# Minibinder variants against a PAS domain S-box-containing protein

The target is a PAS domain S-box-containing protein from Marinilabiliaceae.

Target sequence: MGRINVFRTKEIKELIEANPQKAQFIIDEERELGICVTDEKGNYVHVNERYNEIYGYLPGELLGKHFTVVVPAENHGKLQSAHDMFIKNEYEIVRFWDVVRKSGETIQIQAAAAFFNNILAGKGQGTRRKVTFAYYEG

Starting minibinder, the first working design: KKFSLSKFIDVLLKFIKEGDVDADNVDPDDEEEYYEVMFKVLKKLGLVEDPEEAKKYDEDNKEFIKVIIKQVIEYVKSQ

In silico complex, binder last:
């Protein structure tokens, strides 16, 4: 029963929208939701501490890797296509996802995503960013 | 029209404040009550035009929209 906190998600989205230059600081202050930012190709440009805890990675370990490292192999193409459509169409999505921790353990998270332009500029390909909010009870 | 979590929450809160949704008596686990609330909000947001479109929309987002409605109702009741 990993349920996203929709009010906390809303608050964080609004804080970033109001202060895009502070996006990394806002993301790093969040301790309950795992948050990552991917670039146009799906490469991690930032993750907060809780995201690393949920997925079982050390600080810095995910940066520059493609988000499919946390996706079961059979779903890589499908989720890459979904990421590309999200970036192109700039829409929010909410879903349950089966994901893979570094250990190989499959877990289910509840995730929301928001589109931002020009946050964490220069840290990835292009200027378009997908911010994913992940919740897991564990 | 794109789904927005913030706008969904704001519209639902407004409906509750205005009496269009009775937070004390709605049971989001009751399918008919859930669909009634979900349809009202989605229609107000311009995402669907009729109940059949709302059902289709819900099938694509079923677990999440219910989570949003439940959490907003819980929030209102805790105030």
């Amino acid at each position: 029963m990993g349920r996203i906190n929709v009010f906390r998600t809303k608050e964080i989205k609004e804080l970033i929208e109001a202060n895009p230059q502070k996006a990394q600081f806002i993301i790093d202050e969040e301790r309950e939701l795992g948050i990552c930012v991917t670039d146009e190709k799906g490469n991690y440009v930032h993750v907060n501490e809780r995201y690393n805890e949920i997925y079982g990675y050390l600080p810095g370990e995910l940066l520059g890797k493609h988000f499919t490292v946390v996706v079961p192999a059979e779903n890589h193409g499908k989720l890459q296509s979904a990421h590309d459509m999200f970036i192109k169409n700039e829409y929010e999505i909410v879903r349950f996802w089966d994901v893979v921790r570094k250990s190989g353990e499959t877990i289910q998270i509840q995730a929301a995503a928001a589109f931002f332009n020009n946050i964490l500029a220069g840290k990835g390909q292009g200027t378009r960013r997908k911010v994913t909010f992940a919740y897991y009870e564990g | 029209k794109k789904f927005s979590l913030s706008k969904f929450i704001d519209v639902l809160l407004k409906f509750i404040k205005e009496g269009d949704v009775d937070a004390d008596n709605v049971d989001p686990d009751d399918e008919e009550e859930y669909y009634e609330v979900m349809f009202k909000v989605l229609k107000k947001l311009g995402l669907v035009e009729d109940p059949e479109e709302a059902k289709k929309y819900d099938e694509d987002n079923k677990e999440f929209i219910k989570v949003i409605i439940k959490q907003v109702i819980e929030y209102v009741k805790s105030q």

The structures and binding effects described here are all computed predictions; none has been measured.

## L5F

Does the L5F variant enhance binding of the binder to the target?

Result: Yes, it is predicted to enhance binding by a large margin, and L5F is carried forward. Position 5 lies in the binder's first helix. Leu5 touches the target's Val6 and Thr9, while Phe5 reaches Thr9, Lys10, Lys13, Glu92, Val94 and Ala112. The backbone hydrogen bond to Glu92 stays. Nearby, binder Ser4 gains a hydrogen bond to Glu92 and Ser6 gains one to Lys13. The larger aromatic side chain probably helps by covering more of the target.

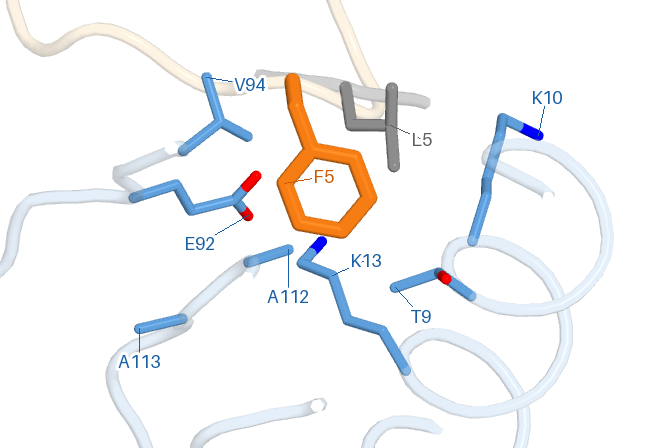
Close-up of L5F, with the old side chain in gray, the new one in orange and target residues including Thr9, Lys13, Glu92 and Val94 in blue. In every panel, a dashed line is a polar contact in that particular model; the text follows the consensus of the predictions, so the two can differ.

## F5M and N61Q

Does the variant with F5M and N61Q bind the target more tightly than the working design does?

Result: No, less tightly, according to the prediction, so Phe5 and Asn61 stay. Met5 keeps the backbone hydrogen bond to Glu92 but touches only Val6 and Thr9, much as the original Leu5 did. Position 61, in the fourth helix, has only slight contact with the target either way. Binder Asp58 gains a salt bridge with Arg95, and Glu63 now meets Phe96, yet the outcome is still worse. The smaller footprint of Met5 may contribute, though the pair was not separated.

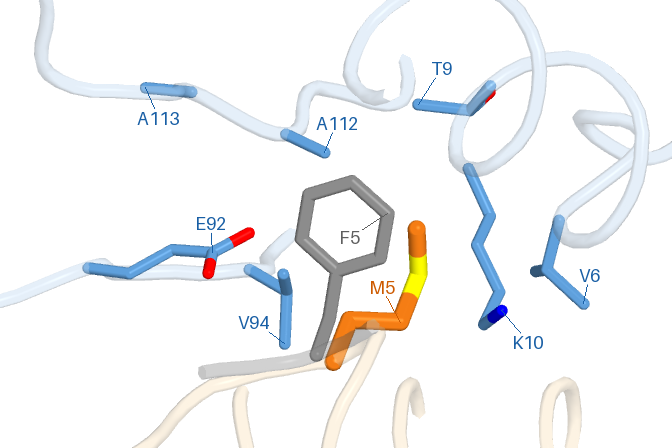
Close-up of F5M with target residues including Val6, Thr9, Glu92 and Val94.

## I9Y

I would appreciate it if you could let me know whether the I9Y replacement tends to improve or spoil binding to the target.

Result: It tends to spoil it, with a large predicted loss, and Ile9 stays. In the first helix, Ile9 rests against Val6, Phe7 and Lys10 of the target. With Tyr9, the model no longer settles on a reliable placement, so there are no new contacts to interpret. Tyr is bulkier than Ile and carries a polar hydroxyl; either feature may suit this site poorly.

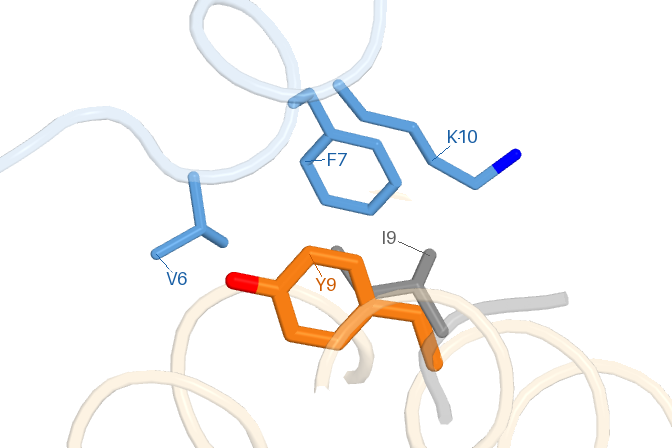
Close-up of I9Y with the target's Val6, Phe7 and Lys10.

## Q71M

Explain how Q71M changes binding to the target.

Result: It strongly erodes predicted binding, and Gln71 stays. This fourth-helix side chain hydrogen-bonds to the target backbone at Ile4 and Val6, and also lies against Val6. Met71 touches both residues but makes neither hydrogen bond. Since Met cannot replace the amide's hydrogen bonding, that loss is a likely reason for the drop.

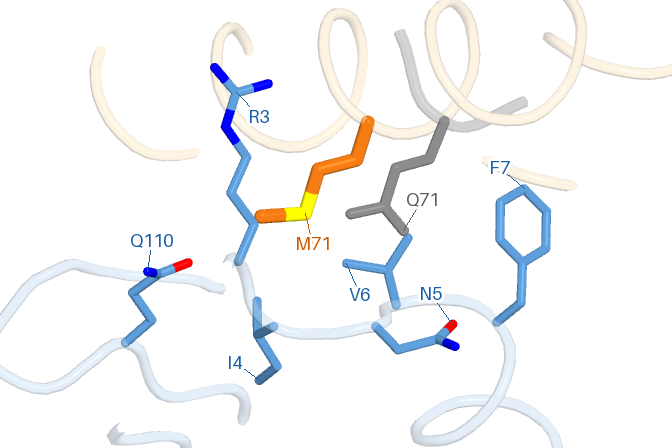
Close-up of Q71M with target residues including Ile4, Asn5, Val6 and Phe7.

## K2R, F64Y and I68L

Tell me plainly whether K2R, F64Y and I68L together help or harm the binder's binding.

Result: They harm it, by prediction, and none is kept. Lys2, in the loop before the first helix, loses its salt bridge with target Glu90 on becoming Arg, keeping only contact with Asn89. In the fourth helix, Tyr64 gives up Phe64's contacts with Ile4 and Phe96, but gains Ile93 and a hydrogen bond to Arg95. Leu68 meets Val6 more fully than Ile68 does. With gains and losses mixed, the decline cannot be pinned on any one replacement.

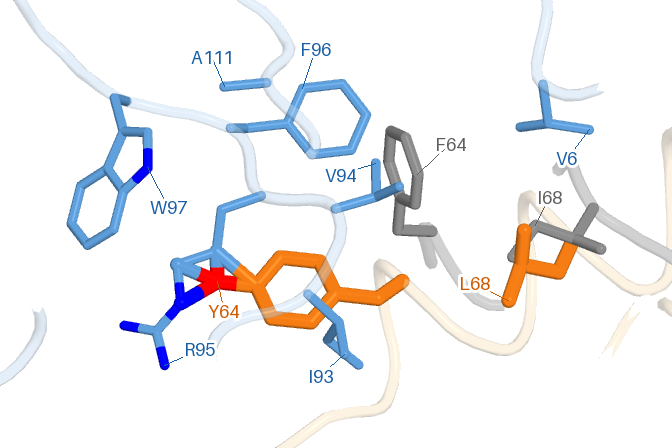
Close-up of F64Y and I68L with target residues including Val6, Val94, Arg95 and Phe96.

## F5D and N61D

Does the variant with F5D and N61D enhance binding of the binder to the target?

Result: No, it is predicted to reduce binding greatly, and the working design is unchanged. Asp5 forms a salt bridge with target Lys13, but sits near the like-charged Glu92, loses the backbone hydrogen bond there and keeps only Val94 from Phe5's wide set of neighbors. Asp61 gains a salt bridge with Arg95. Two new salt bridges therefore accompany a large loss, perhaps because a small charged side chain cannot replace Phe5's broad contact. The two replacements remain untested apart.

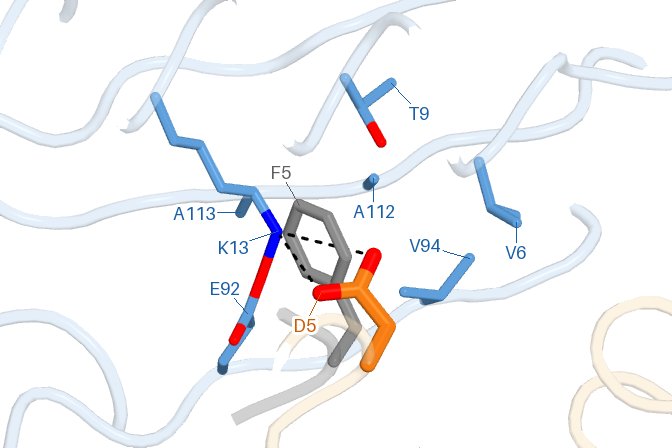
Close-up of F5D with target residues including Thr9, Lys13, Glu92 and Val94.

## E36K and N61Q

Does the variant with E36K and N61Q bind the target more tightly than the working design does?

Result: Yes, more tightly, the prediction says, and both replacements are carried forward. Position 36, in the second helix, has no lasting contact with the target before or after. Gln61 touches Val94 and Arg95 as lightly as Asn61 did. Elsewhere, Asp58 gains a salt bridge with Arg95, while Asp60 and Glu63 meet Phe96; Lys2 loses Glu90, and Ser6 loses its packing against Lys13. The new contacts may help, but two of them also appeared in the weaker F5M and N61Q variant, so they do not settle the cause.

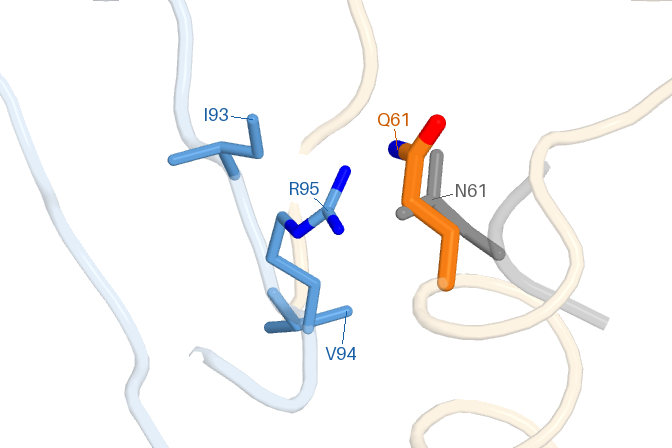
Close-up of N61Q with the target's Ile93, Val94 and Arg95.

## E63N

I would appreciate it if you could let me know whether the E63N replacement tends to improve or spoil binding to the target.

Result: It seems to do neither; predicted binding is about the same, and Glu63 is retained. Both Glu63 and Asn63, in the fourth helix, lie against target Phe96. Asp60 also gains a backbone-to-backbone hydrogen bond with Phe96. A negative charge at position 63 appears unnecessary for this contact.

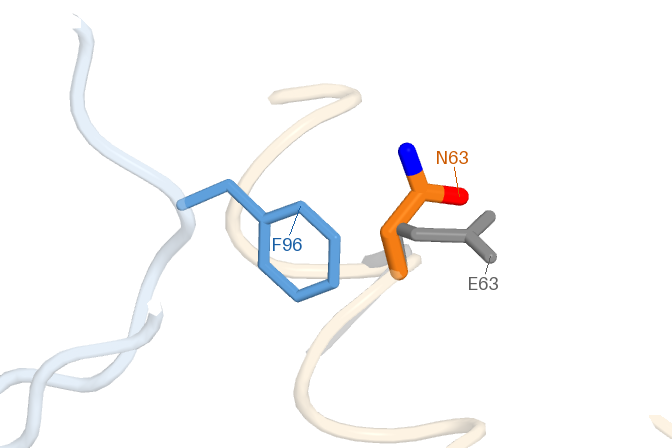
Close-up of E63N with the target's Phe96.

## F5L, I9V and D10E

Explain how F5L, I9V and D10E together change binding to the target.

Result: They erode predicted binding severely, and all three are dropped. These neighbors share the first helix. In the working design, Phe5 covers a broad patch, Ile9 meets Val6, Phe7 and Lys10, and Asp10 pairs with Lys10 despite lying near the like-charged Glu14. The model gives no dependable placement for the new side chains. Two of the three are smaller hydrophobic groups, which may weaken the packing, but the individual effects are unknown.

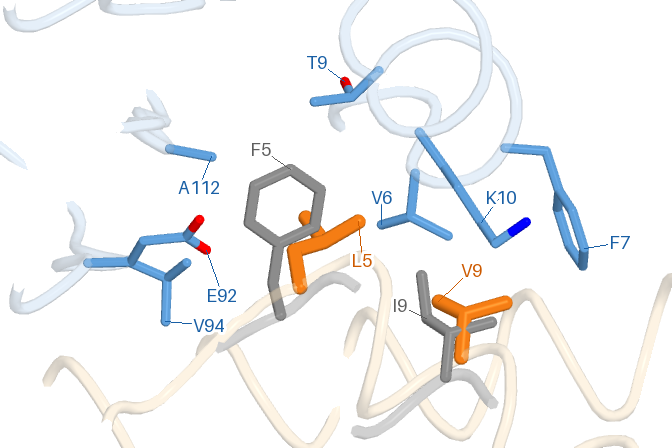
Close-up of F5L and I9V with target residues including Val6, Phe7, Thr9 and Lys10.

## K2Q

Tell me plainly whether K2Q helps or harms the binder's binding.

Result: It harms it, in the model's estimate, and Lys2 stays. In the working design, this loop residue touches target Asn89 and Tyr91; Gln2 keeps only Tyr91. Contacts between Asp60 and Phe96, and between Ile68 and Val6, also disappear. Gln is shorter and uncharged, but the contacts do not show which difference matters.

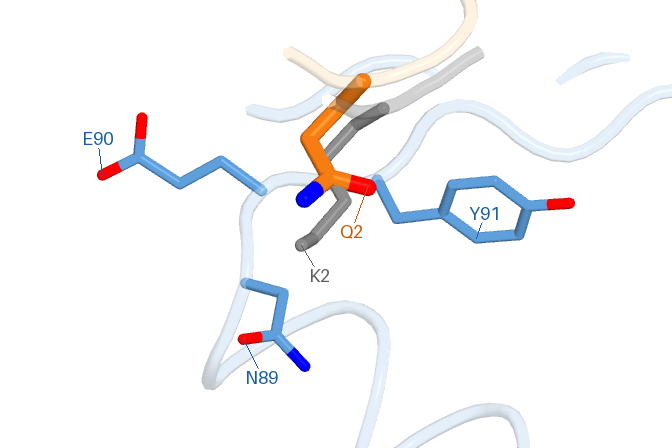
Close-up of K2Q with the target's Asn89, Glu90 and Tyr91.

## F3R, I68F and K70Q

Does the variant with F3R, I68F and K70Q enhance binding of the binder to the target?

Result: No, it is predicted to reduce binding by a wide margin, and none is adopted. At position 3, in the first loop, the backbone-to-backbone hydrogen bond with Glu92 survives, but Arg3 loses Phe3's contact with Val94. In the fourth helix, Phe68 adds Val94 to the existing Val6 contact, and Gln70 removes a positive charge close to target Arg3. Asp60 and Val67 both lose Phe96. Losing a hydrophobic side chain at position 3 may hurt, but the combination leaves this open.

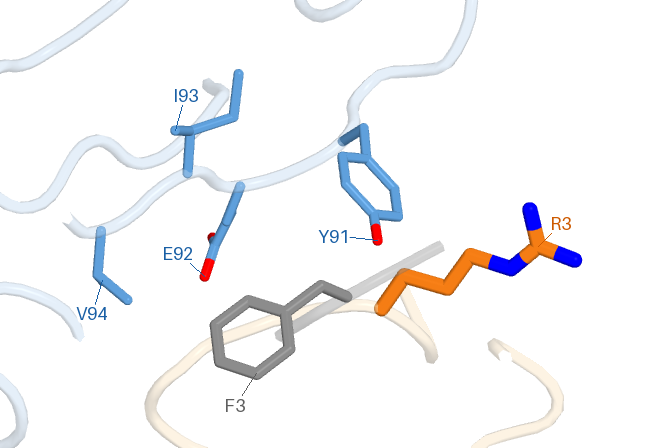
Close-up of F3R with the target's Tyr91, Glu92, Ile93 and Val94.

## F64Q

Does the F64Q variant bind the target more tightly than the working design does?

Result: No, far less tightly, by prediction, and Phe64 stays. This fourth-helix residue meets Ile4, Val94, Arg95, Phe96, Gln110 and Ala111 of the target, whereas Gln64 reaches only Val94 and Arg95. Binder Phe3, Glu63 and Val67 each lose a contact too, although Lys2 gains a salt bridge with Glu90. The likely reason is the loss of a large aromatic surface, here tested alone.

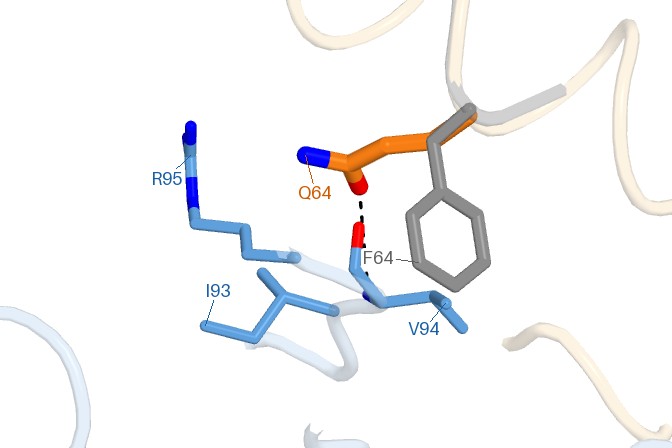
Close-up of F64Q, the old binder laid onto the new pose, with the target's Ile93, Val94 and Arg95.

## S6V and Y75M

I would appreciate it if you could let me know whether S6V and Y75M together tend to improve or spoil binding to the target.

Result: They tend to spoil it, with a large predicted loss, so Ser6 and Tyr75 remain. In the first helix, Ser6 touches Lys10 and hydrogen-bonds to Lys13; Val6 touches both lysines without the hydrogen bond. Near the end of the fourth helix, Met75 still meets Phe7, as Tyr75 did. Asp60 and Val67 lose Phe96. The missing polar group at position 6 may matter, but the pair does not isolate it.

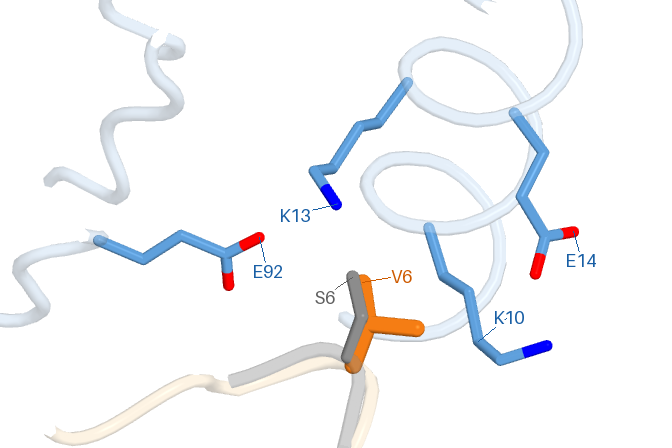
Close-up of S6V with the target's Lys10, Lys13, Glu14 and Glu92.

## D60S

Explain how D60S changes binding to the target.

Result: It leaves predicted binding about as it was, and Asp60 is retained. Asp60, in the fourth helix, touches Arg95 and Phe96 and forms a salt bridge with Arg95. Ser60 still touches Arg95 and, in place of the salt bridge, hydrogen-bonds to the backbone of Phe96. One polar interaction may roughly offset the other.

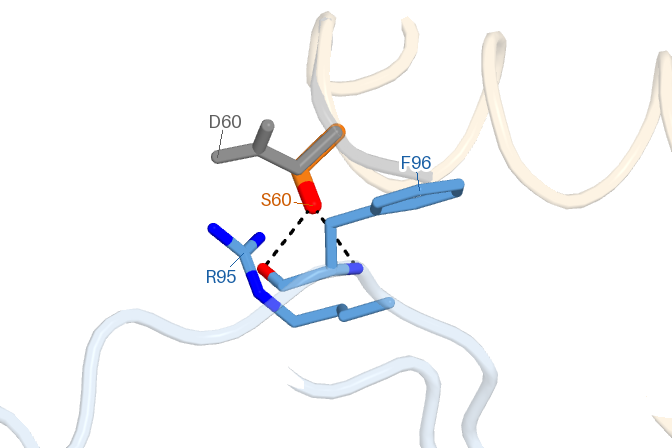
Close-up of D60S with the target's Arg95 and Phe96.

## K2M and F64Q

Tell me plainly whether K2M and F64Q together help or harm the binder's binding.

Result: They harm it badly, the prediction indicates, and neither is kept. Met2 exchanges Asn89 and Tyr91 for Glu90. Gln64 touches Ile93, Val94 and Arg95 and hydrogen-bonds to the backbone of Val94, but loses the rest of Phe64's broad contact. Asp58 also loses its salt bridge with Arg95. F64Q was strongly harmful alone, so it may account for much of this result; the share due to K2M is unclear.

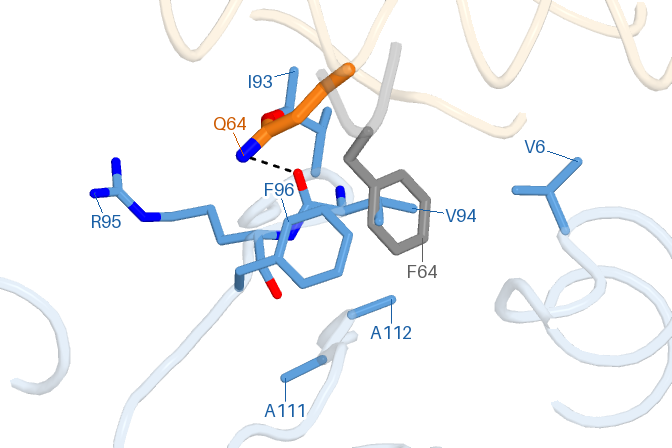
Close-up of F64Q with target residues including Val94, Arg95, Phe96 and Ala111.

## F15M, D20E and Y75K

Does the variant with F15M, D20E and Y75K enhance binding of the binder to the target?

Result: Yes, it is predicted to enhance binding, and all three replacements are carried forward. Position 15, in the first helix, and position 20, in a loop, have no lasting target contact before or after. Lys75 still touches Phe7, as Tyr75 did. The one added contact is a backbone-to-backbone hydrogen bond between Asp60 and Phe96, which also appeared with E63N without any gain. The contacts therefore do not explain the improvement.

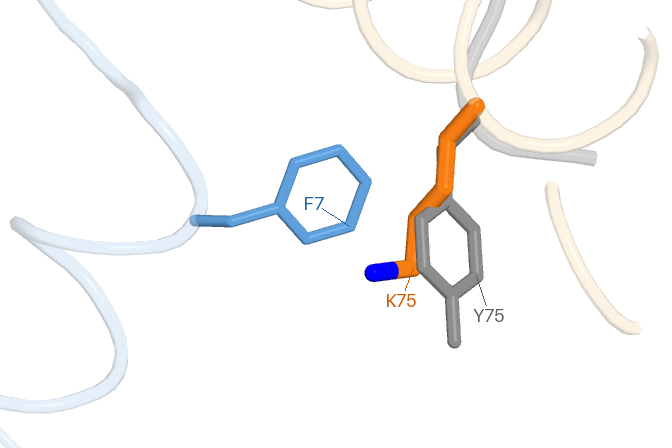
Close-up of Y75K with the target's Phe7.

## The best design

The last variant is the best overall, predicted to bind far better than the start. It combines L5F, E36K, N61Q, F15M, D20E and Y75K.

Final sequence: KKFSFSKFIDVLLKMIKEGEVDADNVDPDDEEEYYKVMFKVLKKLGLVEDPEEAKKYDEDQKEFIKVIIKQVIEKVKSQ

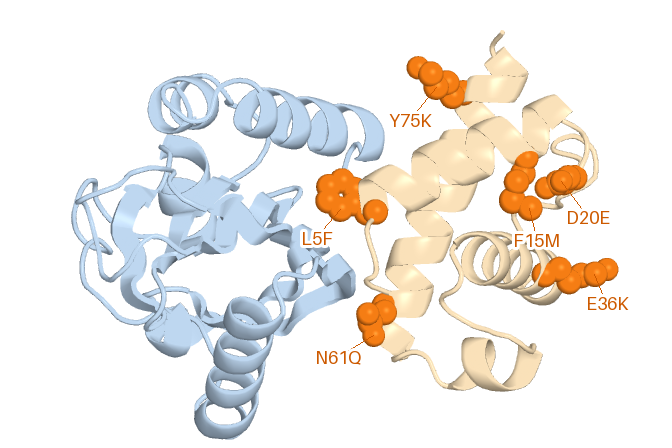
The whole final complex, with the target in pale blue, the binder in pale orange and the side chains that differ from the start as orange spheres.

## What does this target want from a binder?

The predictions favor a broad hydrophobic grip from two binder helices, supported by well-placed polar contacts. Position 5 favors Phe: L5F alone brings a large gain, while Met, Asp and Leu appear only in weaker combinations. Position 64 also favors Phe, since Gln alone is strongly harmful; the case against Tyr is less certain. Position 9 favors Ile over Tyr, with Val unresolved.

Position 71 needs a side chain that can hydrogen-bond to the target backbone at Ile4 and Val6, as Gln does and Met cannot. Lys is preferred over Gln at position 2. Keeping Phe3 and Ser6 is sensible, though their replacements were tested only in company.

Positions 60 and 63 are more forgiving: Ser and Asn, respectively, leave predicted binding about the same. Position 75 accepts Lys within the best combination, but its own effect is unknown, as are those of positions 15, 20, 36 and 61.

What to avoid is trading broad contact at positions 5 or 64 for a few polar interactions, or losing the hydrogen bonds of Gln71. A new salt bridge alone is a poor guide, because some weaker variants gain them too.